A minibinder against the ribonuclease P protein component of a Flavobacteriaceae bacterium

Target sequence: MPSPLKNKKKIELLFRLGEKKSSEAFECRCLSSSENEGEIRFVVVAPKKNFPRAVDRNKIKRRMREIVRKHSDALGDSNFNWFLFIYLRKEILSSKEMEAELKRVVSSL

Starting binder, 67 residues: DILEEKLRKVDIAARNLKRTGDYEKFYDQVEQLQEQLIRELEKKGFSPSEISRQTTAFNQRVIRALN

Folding the sequences together gives this model.
């Protein structure tokens, strides 16, 4: 079961060292860590510069978490176990559109 | 070898981090070392899968340094 990555220092490593995969709506940064073998750790980001209102960012993040959990088998089949997902669009996509775009990134793993 | 040299430099960066508390410098250093590792392995003709294995080992050492 995927669970949150909350350590700020390790999240920064994802930003700095993570292997990058992208679609039009998402960027993913991925690492393989022996610390959490057999477990998926992830963090989702809705950039404040694109969404100044917290309610919008929380809506995007909630949807992203739901989609990530739904597709955990695809994440587990990859060579990675730490994931950072960044939402790139300036508008809030429908849940259907958001899921399709996130699946495209996950499929490229 | 190339990987062992980079790992020693990660250890040095980690000791400097413990002494100074300068995380931004640490992140800059390990990012540069990862780029160097990848470029040097490519120059030597290593396969993409072997580069991936060595990069994974490098990243795991960096993660451990933050514990």
């Amino acid at each position: 079961m995927p669970s949150p990555l909350k350590n700020k220092k390790k999240i920064e490593l994802l930003f700095r060292l993570g292997e990058k995969k992208s679609s039009e709506a998402f960027e993913c940064r991925c690492l393989s860590s022996s610390e959490n073998e057999g477990e998926i750790r992830f963090v989702v980001v809705a950039p404040k510069k694109n969404f100044p209102r917290a309610v919008d960012r929380n809506k995007i993040k909630r949807r992203m978490r739901e989609i990530v959990r739904k597709h955990s088998d695809a994440l587990g089949d990859s060579n990675f176990n730490w994931f950072l997902f960044i939402y790139l669009r300036k508008e809030i996509l429908s849940s259907k559109e958001m899921e399709a775009e996130l699946k495209r990134v996950v499929s490229s793993l | 070898d190339i990987l062992e040299e980079k790992l020693r430099k990660v250890d040095i960066a980690a000791r400097n981090l413990k002494r100074t508390g300068d995380y931004e410098k640490f992140y800059d250093q390990v990012e540069q070392l990862q780029e160097q590792l990848i470029r040097e392995l490519e120059k030597k003709g290593f396969s993409p899968s072997e580069i991936s294995r060595q990069t994974t080992a490098f990243n795991q050492r960096v993660i451990r340094a933050l514990n």

The site on the target centres on a helix that presents hydrophobic Leu13 and Leu17 among charged Lys9, Lys10, Glu12 and Arg16. Nearby are the strand residues Glu19, Leu31 and Trp82 and a polar loop of Ser32, Ser33, Ser34 and Glu35. The binder faces this surface with its second and third helices and its C-terminal residue. All structures and binding outcomes here are computed predictions, and none has been measured. Each step mutates the running best binder, initially the starting design, and is compared with it.

The first step is Asn59Met, in the third helix, where the asparagine rests against target Leu31. The variant ranks worse and is dropped. Methionine reaches target Leu13 and Leu17 as well as Leu31, but binder Tyr23 and Gln34 lose their hydrogen bonds and binder Tyr27 leaves target Arg16. The added hydrophobic contact may come at the cost of shifting the second helix.

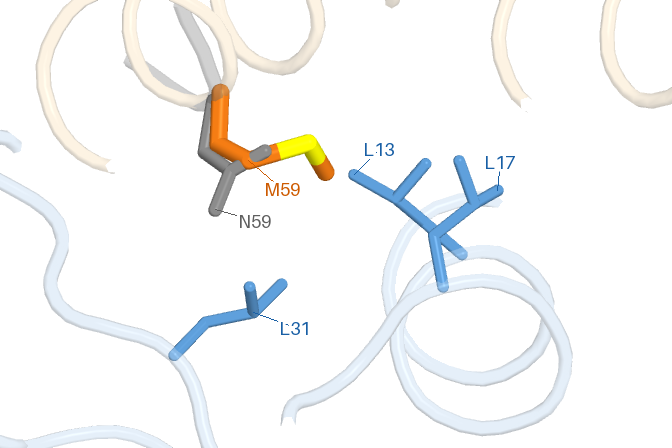
Asn59Met beside target Leu13, Leu17 and Leu31, with the old side chain gray, the new one orange and target residues blue. Dashes in these pictures mark polar contacts in a single prediction; a bond that most other predictions lack is treated as absent in the text.

Next is Gln34Trp/Val62Trp/Leu66Tyr. The glutamine hydrogen bonds to the backbone of target Leu17, the valine touches target Leu13 and Leu17, and the leucine lies against target Lys9 and Leu13. Predicted binding is greatly reduced. The variant cannot be placed reliably on the target. Three large rings probably overfill a close-fitting surface, though their effects cannot be separated.

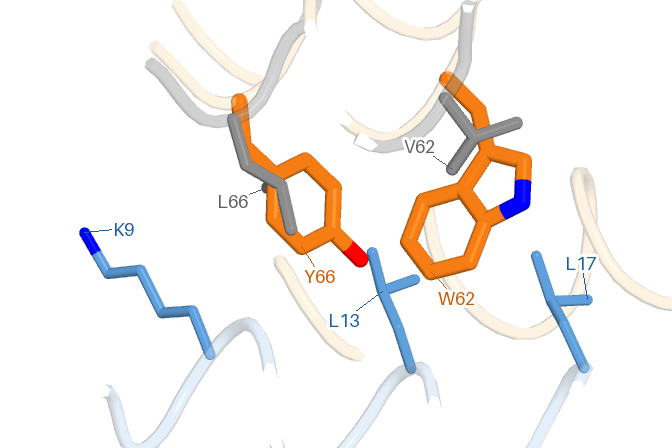
Leu66Tyr and Val62Trp laid onto the earlier pose, with target Lys9, Leu13 and Leu17.

Tyr27His/Leu66Glu/Asn67Arg changes the same leucine along with a tyrosine that hydrogen bonds to the backbone of target Lys9 and covers Glu12, Leu13 and Arg16, and an asparagine that hydrogen bonds to target Lys10 and Glu35. It comes out far behind in the prediction, with no dependable binding mode. Putting more polar groups over target Leu13 is one plausible cause.

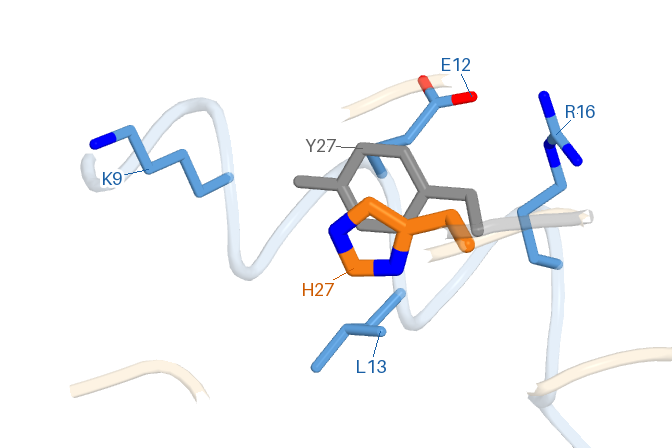
Tyr27His overlaid on the earlier pose, with target Lys9, Glu12, Leu13 and Arg16.

In Tyr23Gln/Gln60Arg/Asn67Arg, the terminal asparagine changes again, together with a tyrosine that hydrogen bonds to target Lys9 and a glutamine that only grazes the target's serine loop. Predicted binding is essentially unchanged, and the starting design stays. Binder Arg60 hydrogen bonds to target Ser32, and binder Arg67 forms a salt bridge with target Glu35. However, binder Gln23 hardly reaches target Lys9 and binder Tyr27 loses its backbone hydrogen bond, so gains and losses may cancel.

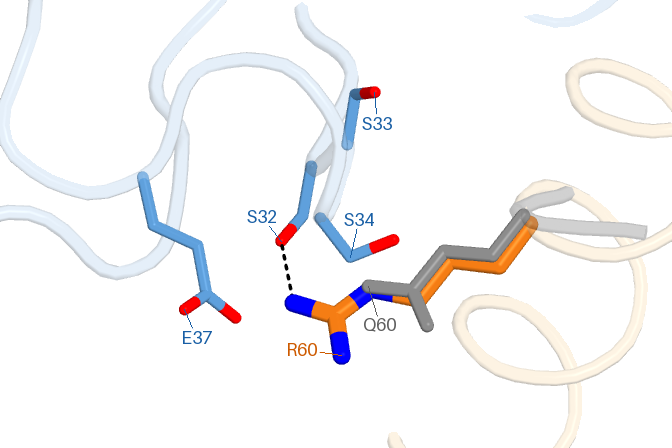
Gln60Arg with target Ser32, Ser33, Ser34 and Glu37.

Glu24Tyr/Gln60Leu/Ile63Tyr replaces that loop-facing glutamine, a glutamate that pairs with target Arg16 but lies near the like-charged target Glu12, and an isoleucine seated against target Leu13, Ser33 and Trp82. The variant ranks far worse, and its position on the target is uncertain. Tyrosine may be too large for the isoleucine's space, but this step does not isolate it.

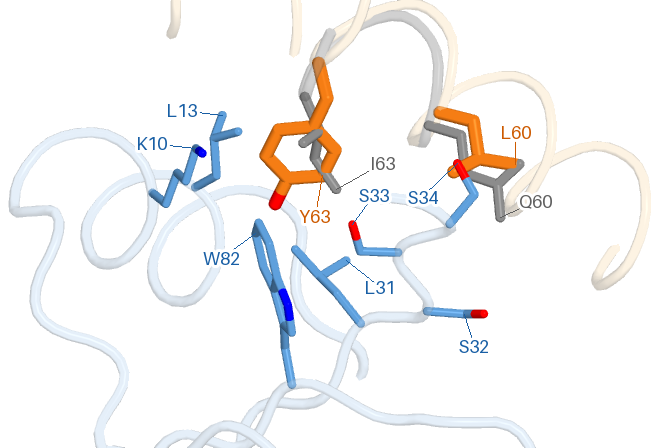
Ile63Tyr and Gln60Leu laid onto the earlier pose, with target residues including Leu13, Ser33 and Trp82.

Tyr23Trp/Glu24Ile/Val30Tyr alters second-helix residues that contact target Lys9, Arg16 and Leu17, respectively. The combination is expected to reduce affinity sharply. No convincing complex emerges. Extra bulk at binder position 23 or 30 could hold the helix away from the target.

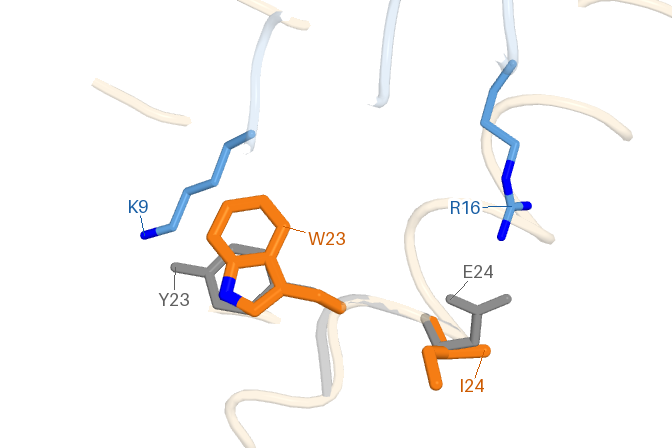
Tyr23Trp and Glu24Ile overlaid on the earlier pose, with target Lys9 and Arg16.

Ile63Phe changes only the isoleucine that meets target Leu13, Ser33 and Trp82. It is predicted to be very harmful, leaving the binder without a well-defined placement. Since phenylalanine is also hydrophobic, the likely problem is shape: a rigid ring may not fit where a branched aliphatic chain does. The earlier variant carrying Ile63Tyr agrees with this reading.

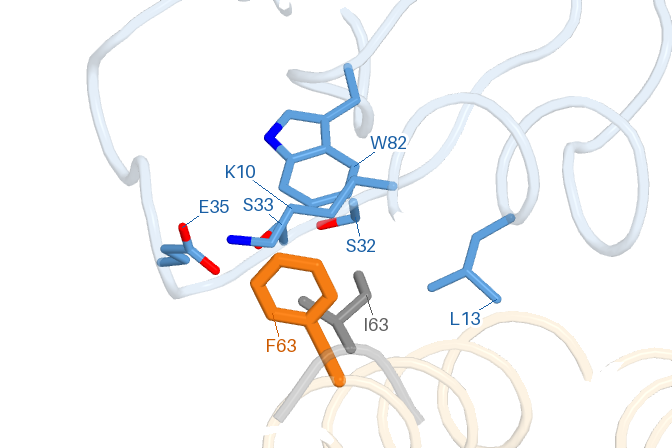
Ile63Phe laid onto the earlier pose, with target residues including Leu13, Ser33, Glu35 and Trp82.

Tyr23Asn/Asp28Asn/Asn59Asp replaces the tyrosine on target Lys9, an aspartate salt-bridged to target Arg16, and the asparagine beside target Leu31. Predicted binding falls steeply, and no trustworthy arrangement is found. Neutralizing a partner of the arginine and placing a charge near the target's leucines could both contribute.

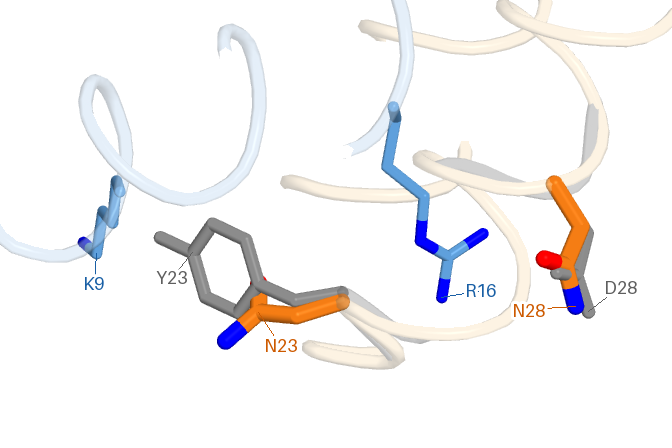
Tyr23Asn and Asp28Asn overlaid on the earlier pose, with target Lys9 and Arg16.

Lys43Ala changes a second-helix residue that has no consistent contact with the target. Predicted binding is improved, and this variant becomes the running best. Alanine makes no lasting contact either, so the interface contacts do not explain the gain.

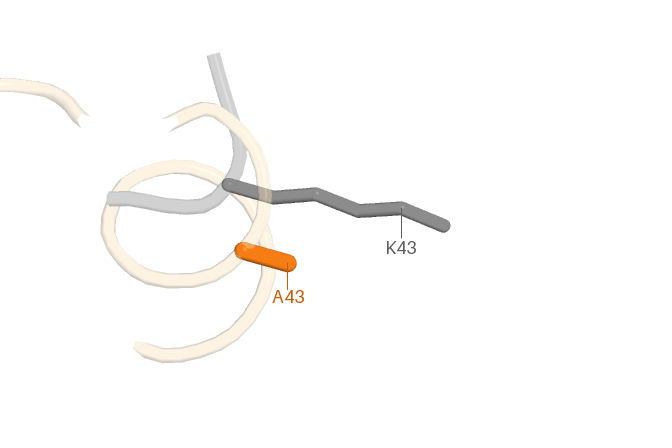
Lys43Ala, with no target residue close enough to be drawn.

On that background, Val62Ala shortens the third-helix valine that touches target Leu13 and Leu17. It comes out ahead in the prediction and is carried forward. Alanine only brushes the two leucines, but binder Leu66 now reaches target Lys10. Two contacts seen in the starting design also return: binder Ile63 with target Leu13, and binder Asn67 with target Lys10. A smaller side chain may let the end of the helix settle more closely.

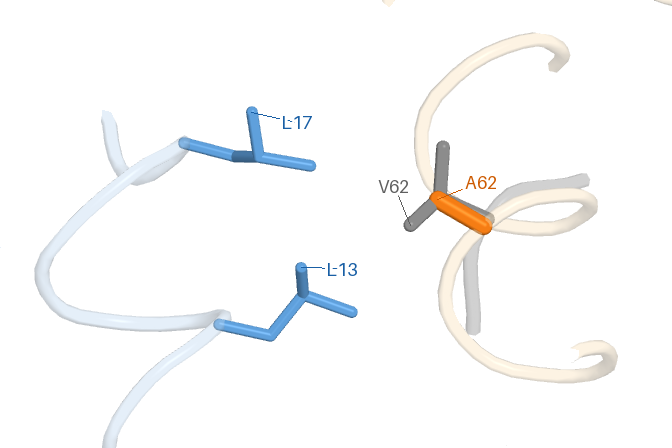
Val62Ala with target Leu13 and Leu17.

Gln54Asp puts a negative charge at a third-helix position that does not regularly touch the target. The mutation is predicted to be harmless but brings no gain, and is not kept. Aspartate also stays out of the interface, which probably accounts for the indifference.

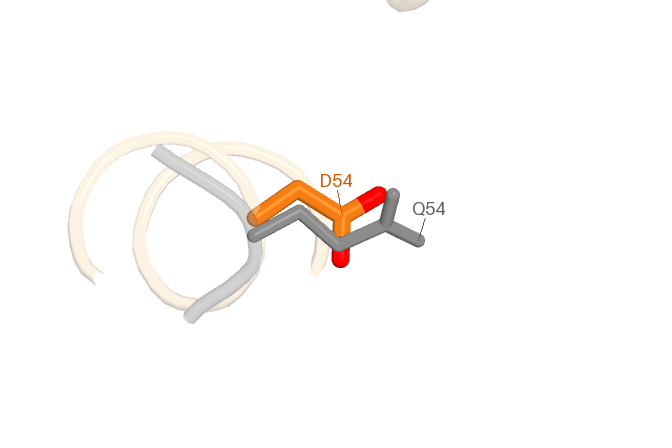
Gln54Asp, with no target residue near enough to show.

Tyr27Phe removes the hydroxyl from the tyrosine that hydrogen bonds to the backbone of target Lys9 and lies over Glu12, Leu13 and Arg16. It ranks about the same, so the running best stands. Phenylalanine sits against target Lys9, Glu12 and Leu13 without that hydrogen bond, and binder Tyr23 loses its own bond to the lysine. The ring appears to matter more than the hydroxyl.

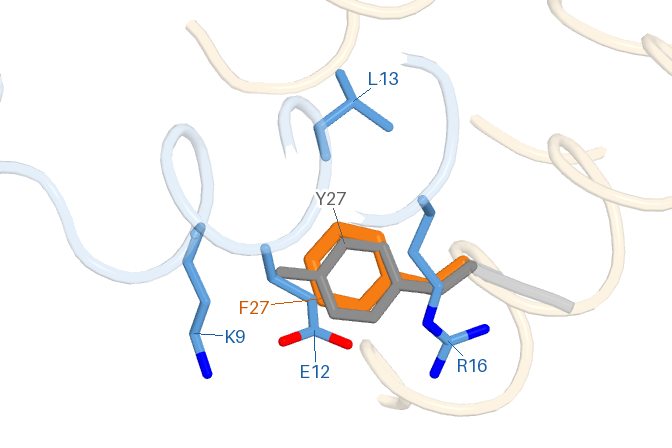
Tyr27Phe with target Lys9, Glu12, Leu13 and Arg16.

Gln34Val replaces the glutamine that leans on target Leu17 and hydrogen bonds to its backbone. Predicted binding is strongly reduced, and the binder no longer has a reliable position. Valine is shorter, has no side-chain hydrogen bond donor and is less suited to a helix. Loss of a polar anchor is a likely explanation, and one that would also apply to Gln34Trp.

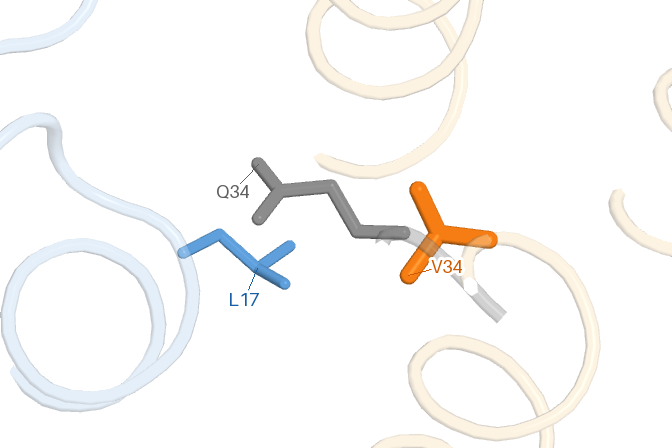
Gln34Val with target Leu17.

Val30Ala/Glu31Ile/Phe58Asp changes a valine resting on target Leu17, a glutamate salt-bridged to target Arg16, and a phenylalanine at the edge of that same leucine. This variant falls far behind in the prediction and yields no credible complex. It removes a charge partner and hydrophobic cover together, and the aspartate might also disturb the binder's own fold, so no single mutation can be blamed.

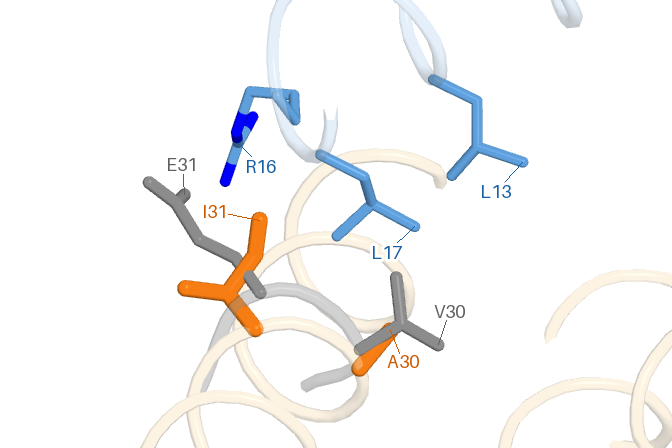
Glu31Ile and Val30Ala laid onto the earlier pose, with target Leu13, Arg16 and Leu17.

Glu24Arg reverses the charge of the glutamate that pairs with target Arg16 close to target Glu12. Predicted binding stays level, and the mutation is not adopted. The new arginine finds no steady partner. Relief of repulsion may offset the lost salt bridge, particularly as binder Asp28 and Glu31 remain available to target Arg16.

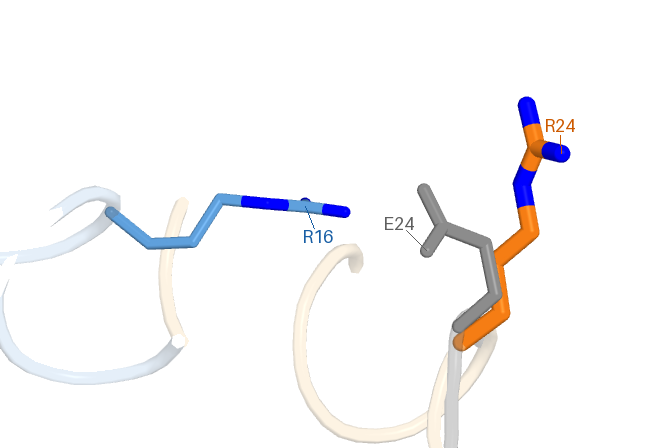
Glu24Arg with target Arg16.

Leu66Phe enlarges the leucine that now lies against target Lys9, Lys10 and Leu13. The variant ranks much worse. Phenylalanine keeps contact with target Lys9 and Leu13 but not Lys10. Binder Asn67 loses its hydrogen bonds to target Lys10 and Glu35, and binder Ile63 loses contact with that glutamate. The ring seems to push the binder's C-terminus away from the target.

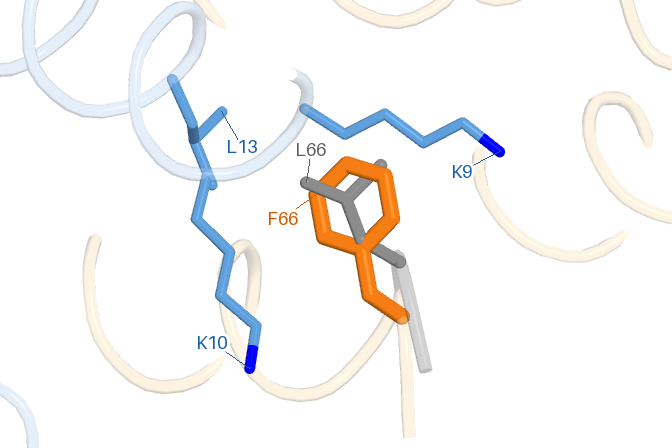
Leu66Phe with target Lys9, Lys10 and Leu13.

Glu24Ile/Tyr27Phe/Gln60Asn replaces the glutamate near target Glu12 and Arg16, the tyrosine covering the target helix, and the glutamine that skims the serine loop. The combination is expected to enhance affinity and becomes the running best. Binder Asn60 hydrogen bonds to the backbone of target Ser32 and Ser34 and to the Ser34 side chain, while resting against Ser33. Binder Ile24 has no persistent contact, and binder Phe27 covers target Lys9, Glu12 and Leu13. Binder Tyr23 loses its hydrogen bond, and binder Ile63 leaves target Ser33. Because Tyr27Phe alone makes little difference, the new loop bonds are an attractive explanation, but neither Gln60Asn nor Glu24Ile is tested alone.

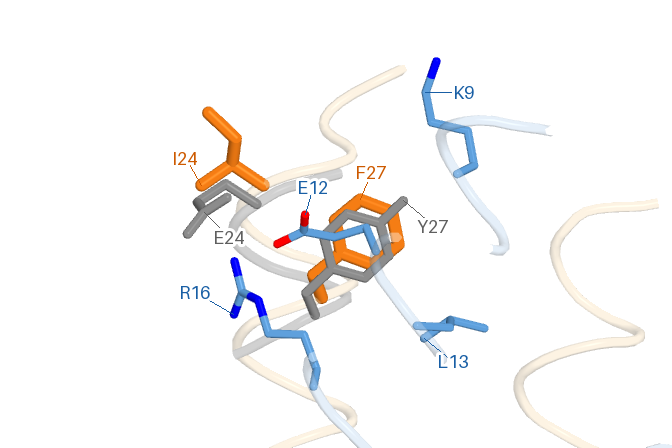
Tyr27Phe and Glu24Ile with target Lys9, Glu12, Leu13 and Arg16.

The best design overall carries Glu24Ile/Tyr27Phe/Lys43Ala/Gln60Asn/Val62Ala. It ranks far better than the start, and its interface is predicted with confidence.

Final sequence: DILEEKLRKVDIAARNLKRTGDYIKFFDQVEQLQEQLIRELEAKGFSPSEISRQTTAFNNRAIRALN

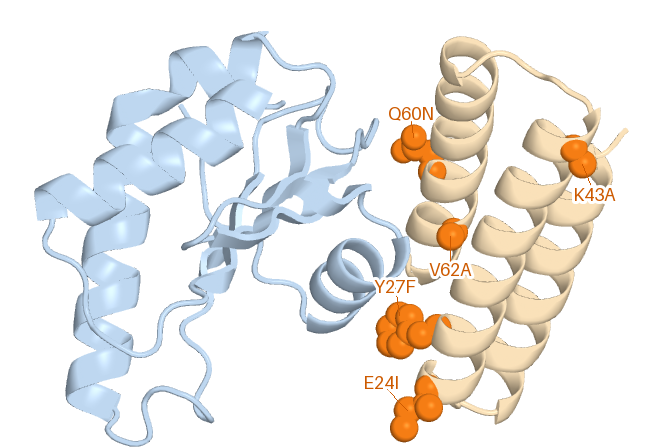
The whole final complex, with the target pale blue, the binder pale orange and side chains that differ from the start as orange spheres.

The predictions favor a binder that covers target Leu13 and Leu17 with closely fitting side chains. On the binder, this means an aromatic ring at 27, valine at 30, isoleucine at 63 against target Leu13 and Trp82, and leucine at 66. At position 62, small alanine is preferred to valine. Binder Tyr23 and Asn59 add contacts with target Lys9 and Leu17, respectively.

Around this patch, the favored design supplies polar partners: Asp28 and Glu31 for target Arg16, Gln34 for the backbone of target Leu17, Asn60 for the target's serine loop, and Asn67 for target Lys10 and Glu35. Binder position 24 need not be acidic, position 27 can do without its hydroxyl, and alanine at 43 is favored for reasons the contacts do not reveal.

The predictions argue chiefly against extra bulk, since phenylalanine at binder position 63 or 66 is very costly on its own and methionine at 59 also sets the design back. They likewise disfavor valine in place of binder Gln34 and, less conclusively, new acidic residues beside the target's leucines. The modelled preference is for compact hydrophobic side chains that leave the surrounding polar groups within reach of their partners.